# Shaping a minibinder against primosomal replication protein n

The target is primosomal replication protein n from Nitrosomonas mobilis, or possibly one domain of it. Its site consists mostly of β-strands, offering an exposed backbone edge beside hydrophobic side chains.

Target sequence: MIAELELDHQSSQLEAGIQRQIICRLHVTGIADIAKKMISFGTGDHVKLTGFLTLKSRMSSQLVLHANSIEAVL

Starting binder, 72 residues: VRVPVEVELVPAPAADGGRRSVIRIRLLEYSPARERALRELLRRAGFRHRLVERVRRDGGEPYLEIELLALQ

Computed backbone of the complex, before any changes:
């Protein structure tokens, strides 16, 4: 079982009088037991994870966290 | 390359009542090589970052934590 989620950082800034959203997204993947825990979290949840960072592939510039653990932050 | 980390989505207050969160990354097993690897991963992925904290410890667990900045 494989699960994926995205951690979202979102803020608002004014630019030339127009409010603009700034988003920072980090892809997270998990397998087996971690994937089961990940599906209990949704968009906007506050989480803490451990794992390792790498690129999706040798030819990719997409940053991915392969999670070893995930827990809610209250 | 693979870099062991802890990642936290940290809520931050917004002055206008809006919602703001930041992504913080901490090296789990610090070494100069792992710090260099992390910085290279972020550079290749186009992420900017800001140093939050660095602690050097003799014989202990050196520590590096950063905050990811928007790709925009």

The binder's first strand pairs with that edge: V3, V5, V7 and L9 form backbone hydrogen bonds with target L53, G51, L49 and V47, respectively. Its helix and its second and fourth strands cover the neighboring surface.

All structures and binding effects here come from computation, and none has been measured experimentally. Each variant modifies the current lead, initially the starting design. Target residues are always labelled as such; all others are the binder's.

## 1. V1Q/E8L/A70S

V1 makes a backbone hydrogen bond to target T54, first-strand E8 lies against target K48, and fourth-strand A70 meets target I22. Predicted affinity rises, and this variant becomes the current lead.

Those contacts persist, while L9 reaches target L7 and S21 hydrogen-bonds to target H46. Leucine may suit the lysine's hydrocarbon stem, but no substitution can be credited individually.

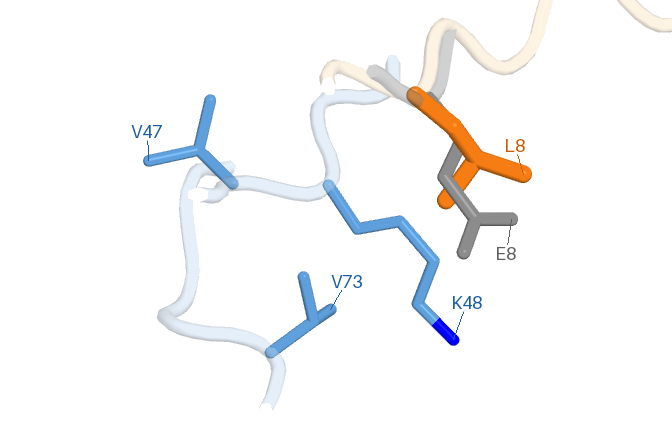
E8L beside target V47, K48 and V73, with the old side chain gray, the new one orange and target residues blue. These views use one predicted model apiece and draw its polar contacts as dashes; a bond that most other predictions lack is treated as absent in the text.

## 2. L9Y/R20E

L9's side chain touches target L7, and loop residue R20 touches target S11. Predicted affinity holds steady, so the current lead stays.

Tyrosine spreads across target D8, G44, D45 and H46, hydrogen-bonding to the target D8 backbone. E20 adds target H9, and R48 forms a salt bridge with target E15. These extra contacts bring no evident benefit.

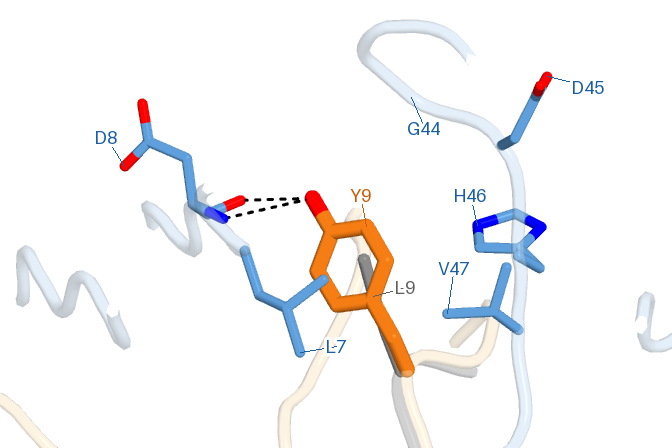
L9Y among target L7, D8 and G44 through V47.

## 3. L9V/L68E/L69R

L9 adjoins target L7; on the fourth strand, L68 rests against target C24, which L69 only grazes. The variant underperforms in silico and is dropped.

Valine preserves the contacts at position 9, but E68 and R69 hardly reach the target. Replacing hydrophobic cover over target C24 with a charge is a plausible cause.

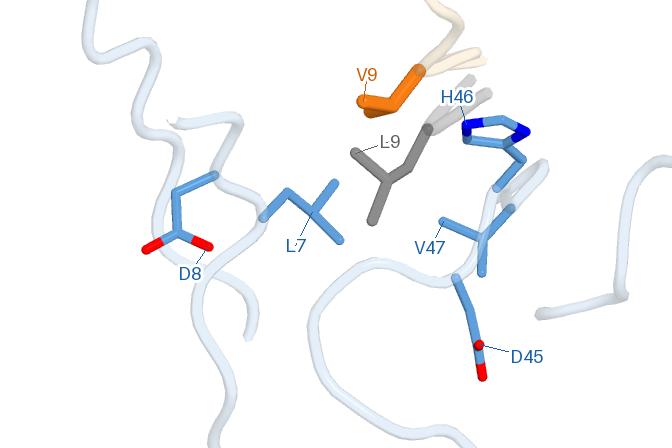
L9V near target L7, D8 and V47.

## 4. L9F/V10S

L9 contacts target L7, while its neighbor V10 skims target H46 and V73. The result is a tie in silico, and neither substitution is kept.

Phenylalanine extends to target D8 and H46, and serine remains peripheral. The backbone bond to target V47 survives, and may matter more than side-chain size.

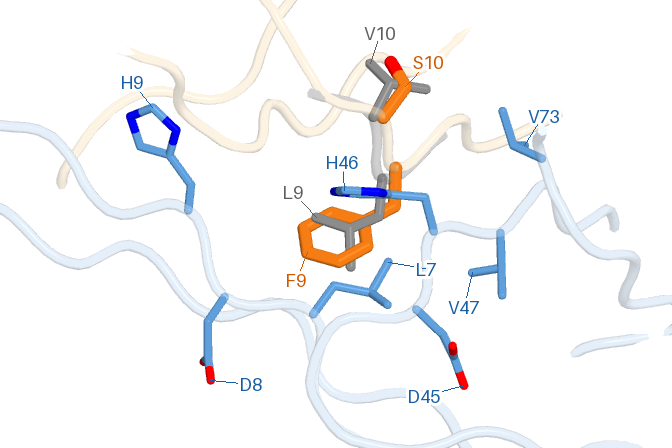
L9F/V10S with target L7, D8, H46 and V73.

## 5. V5F/L38W/L41W

Strand residue V5 and helix residue L41 both press against target L53, with L38 at its fringe. L41 also meets target T54 and L55. Predicted affinity falls sharply, and the variant is discarded.

The binder can no longer be placed reliably, so its new contacts are unknown. Three larger aromatic side chains probably overcrowd this junction or disturb the binder's fold.

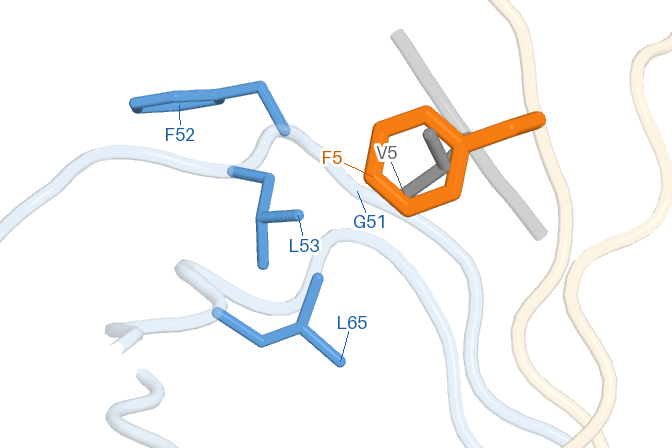
V5F alongside target G51, F52, L53 and L65.

## 6. L9F/L69M

L9 sits against target L7, and L69 brushes target C24. With predicted affinity essentially unchanged, the current lead stands.

Phenylalanine again adds target D8 and H46. Methionine engages target C24 as faintly as leucine does, suggesting that this hydrophobic exchange alters little.

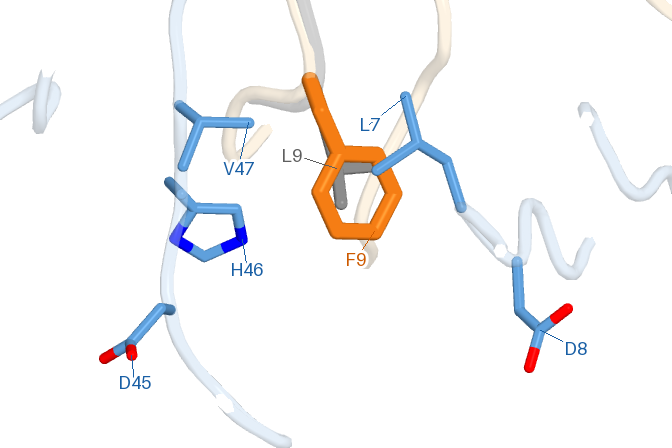
L9F beside target L7, D8 and H46.

## 7. L8R/L9F/I23L

L8 contacts target K48, L9 contacts target L7, and second-strand I23 spans target L7, H9 and L26. This variant matches the current lead in silico and is set aside.

L23 loses target L26, while F9 broadens its reach as before. R8 stays against target K48 despite their like charges, perhaps because long side chains can touch while holding their tips apart.

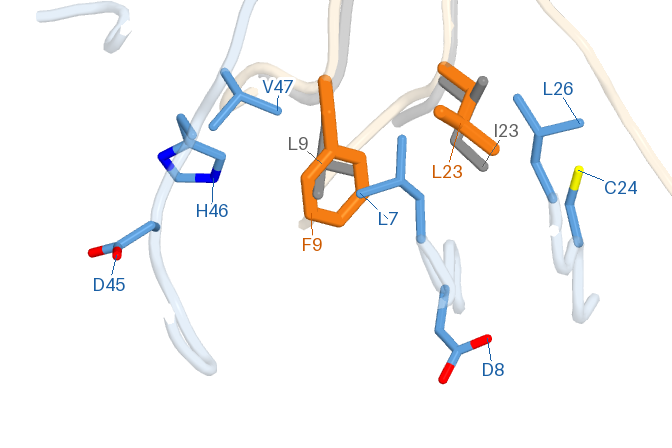
L9F/I23L with target L7, C24, L26 and H46.

## 8. D16S/L69I/L71N

Loop residue D16 has no stable target partner. L69 is marginally in contact with target C24, as is L71, in the terminal loop, with target I23. The variant outperforms the current lead in silico and replaces it.

N71 pairs backbone to backbone with target I23 and also hydrogen-bonds to the target R25 backbone. A45 gains target L63 and F47 gains target R25, although contacts with target L7 and L26 are lost from L9 and I23. Since S16 and I69 contribute little direct contact, anchoring through asparagine is the likeliest explanation, though it is not isolated.

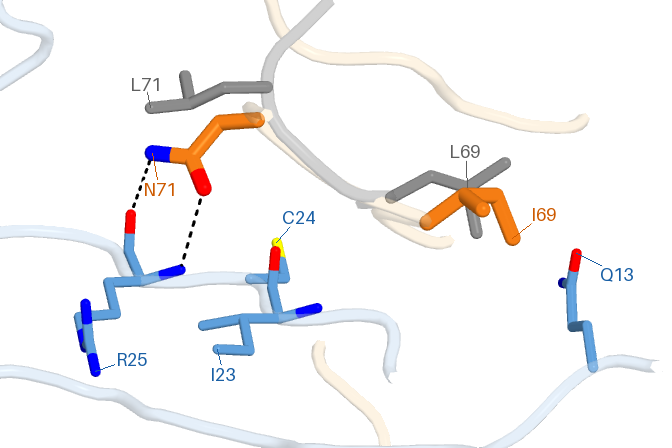
L69I/L71N near target I23, C24 and R25.

## 9. P11R/R20E

P11, on the first strand, leans on target H46, and R20 on target S11. Predicted affinity barely moves, and neither change carries forward.

R11 retains the histidine contact, while E20 shifts to target H9. Both positions appear tolerant of quite different chemistry.

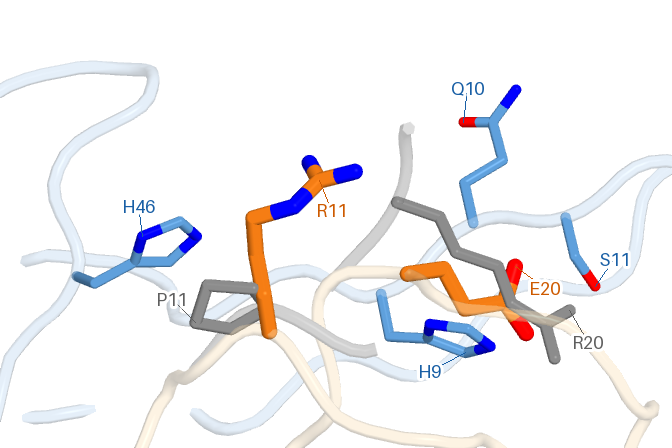
P11R/R20E beside target H9, S11 and H46.

## 10. L9Y/G18R

L9 now holds only its backbone pairing with target V47, and loop residue G18 has no lasting contact. The variant draws level in silico, leaving the current lead in place.

Y9 touches target L7 and V47 and bonds to the target D8 backbone, while R18 stays unengaged. However, L8 loses target K48 and S21 loses target H46, possibly cancelling the gains.

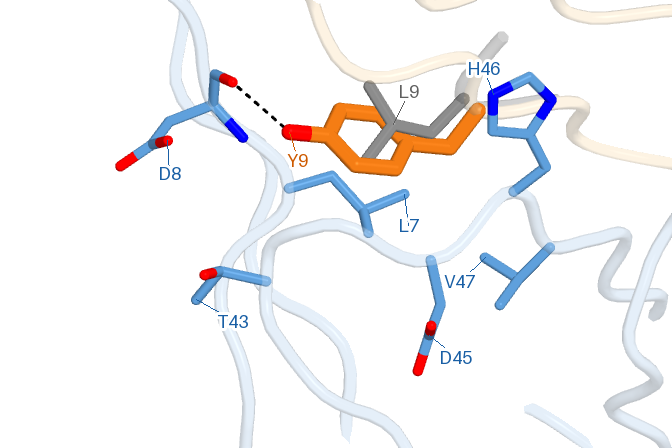
L9Y amid target L7, D8, H46 and V47.

## 11. V10I/I25N/L38F

V10 lightly touches target H46 and V73. Second-strand I25 abuts target L53, which L38 scarcely reaches. No clear change in predicted affinity follows, and the variant is not retained.

I10 remains peripheral. N25 largely withdraws from target L53 as F38 moves in, so one hydrophobic contact may compensate for the other.

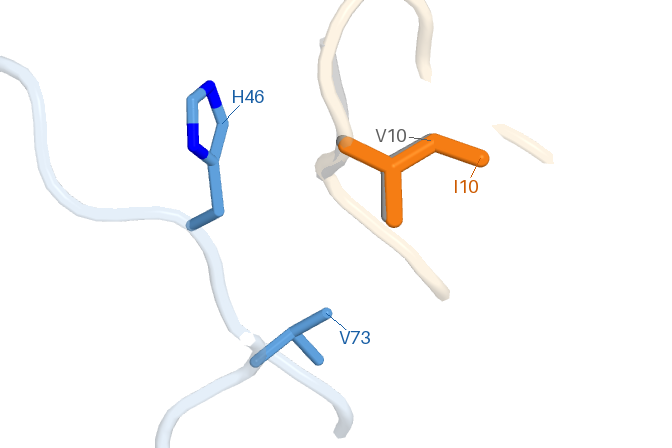
V10I next to target H46 and V73.

## 12. L9Y/A33E/P62S

L9 pairs with target V47; helix residue A33 and loop residue P62 lack steady contacts. Predicted affinity stays about the same, as the current lead remains in place.

Tyrosine again bonds to the target D8 backbone, Q72 pairs with target I23, and E33 and S62 remain unengaged. The contacts do not explain why the added bonds yield no gain.

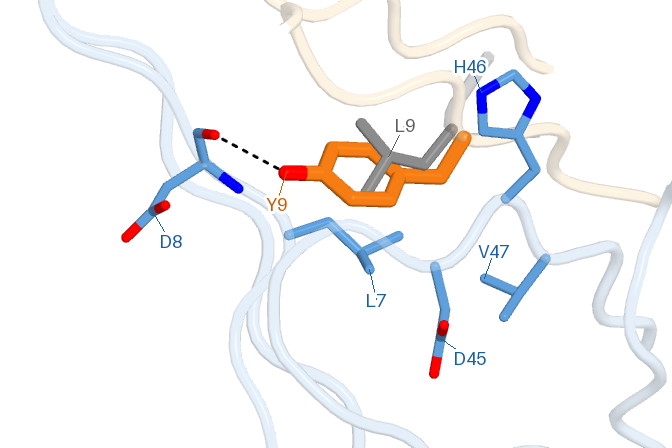
L9Y with target L7, D8 and V47.

## 13. R2A/S21D

Near the N-terminus, R2 lies against target F52, while second-strand S21 hydrogen-bonds to target H46. The variant performs comparably in silico and is not adopted.

Both contacts survive, suggesting that neither requires the original side chain. L9 regains target L7, but Q1 loses its bond to target T54.

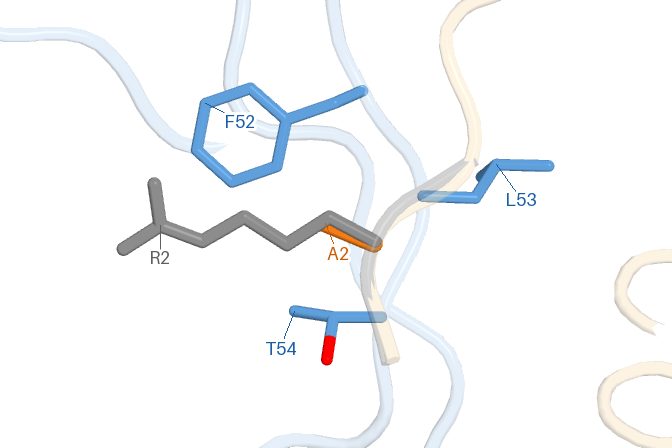
R2A beside target F52, L53 and T54.

## 14. R2A/L9Y/Y63R

R2 meets target F52, L9 pairs with target V47, and fourth-strand Y63 has no consistent partner. Predicted affinity is flat, so the current lead continues.

Y9 adds its bond to target D8, and R63 stays off the interface. Meanwhile Q1, L8 and S21 lose target T54, K48 and H46, respectively, which may offset that addition.

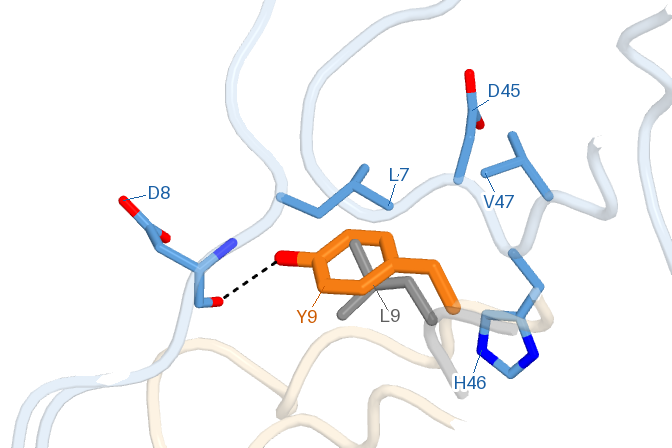
L9Y near target L7, D8, D45 and H46.

## 15. A45E/N71S

Helix residue A45 nestles against target L63, and N71 bonds to the backbone at target I23 and R25. Predicted affinity falls, and both substitutions are rejected.

E45 trades target L63 for a hydrogen bond to target S61. S71 keeps the pairing with target I23 but loses target R25, probably because serine is too short. Either loss could account for the decline.

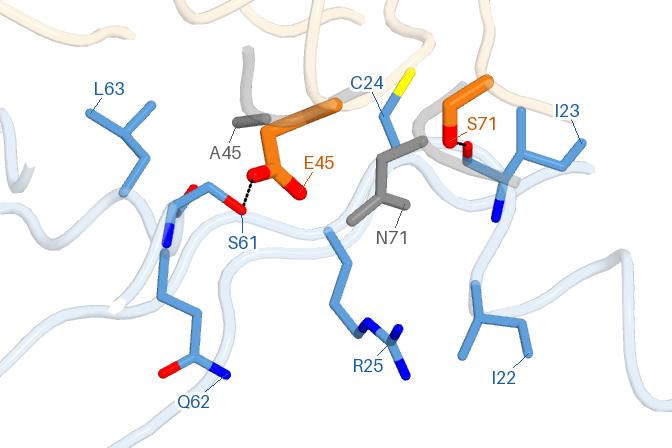
A45E/N71S with target I23, R25, S61 and L63.

## 16. L9Y/S21D

L9 pairs with target V47, and S21 bonds to target H46. This variant outperforms the current lead in silico and takes its place.

Y9 contacts target L7 and D8 and bonds to the latter's backbone. D21 holds target H46 and makes a backbone hydrogen bond to target H9. Elsewhere, V7 gains target L49, I23 recovers target L26, and Q72 pairs with target I23.

Both substitutions appear earlier in neutral variants, so they may cooperate: aspartate could preserve the histidine bond that serine sometimes loses alongside Y9. Those variants contain other changes, however, so this remains an inference.

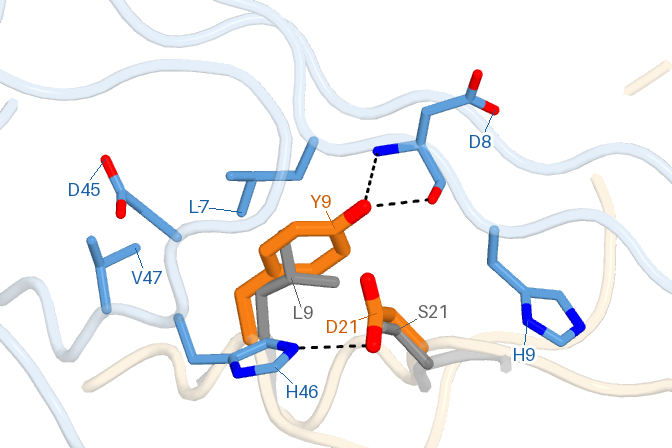
L9Y/S21D among target L7, D8, H9 and H46.

## The final design

Variant 16 is the best overall, with predicted affinity far above that of the start. It carries V1Q/E8L/L9Y/D16S/S21D/L69I/A70S/L71N.

Final sequence: QRVPVEVLYVPAPAASGGRRDVIRIRLLEYSPARERALRELLRRAGFRHRLVERVRRDGGEPYLEIELISNQ

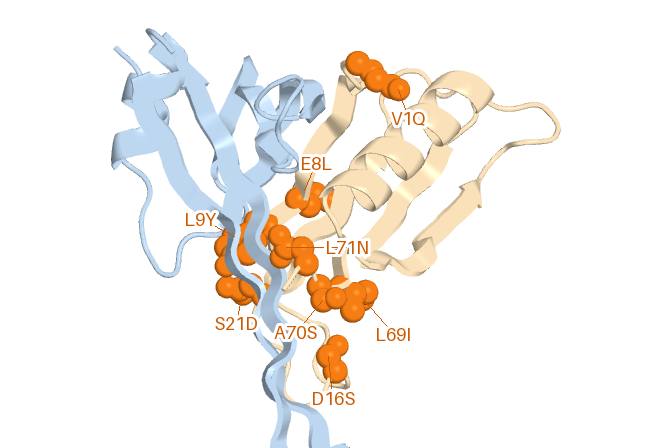
The final complex, with the target pale blue, the binder pale orange and side chains that differ from the start as orange spheres.

## What this target wants from a binder

The predictions favor backbone pairing in two places: binder positions 3, 5, 7 and 9 along target V47 to L53, and positions 71 and 72 at target I23. They also favor side chains that add hydrogen bonds nearby, namely asparagine at 71 for the target R25 backbone, and tyrosine at 9 together with aspartate at 21 for target D8 and H46.

Hydrophobic residues carry much of the remaining modelled interface. V5, I25 and L41 surround target L53, V7 meets target L49 and L65, and I23 covers target L7 and L26. A45, F47 and L68 together shield target L63 and C24. Positions 2, 10, 11 and 20 appear more forgiving.

The predictions argue against placing bulky aromatics at 5, 38 and 41 together. They also disfavor combinations that put charges at 68 and 69, or a charge at 45 with a shorter side chain at 71.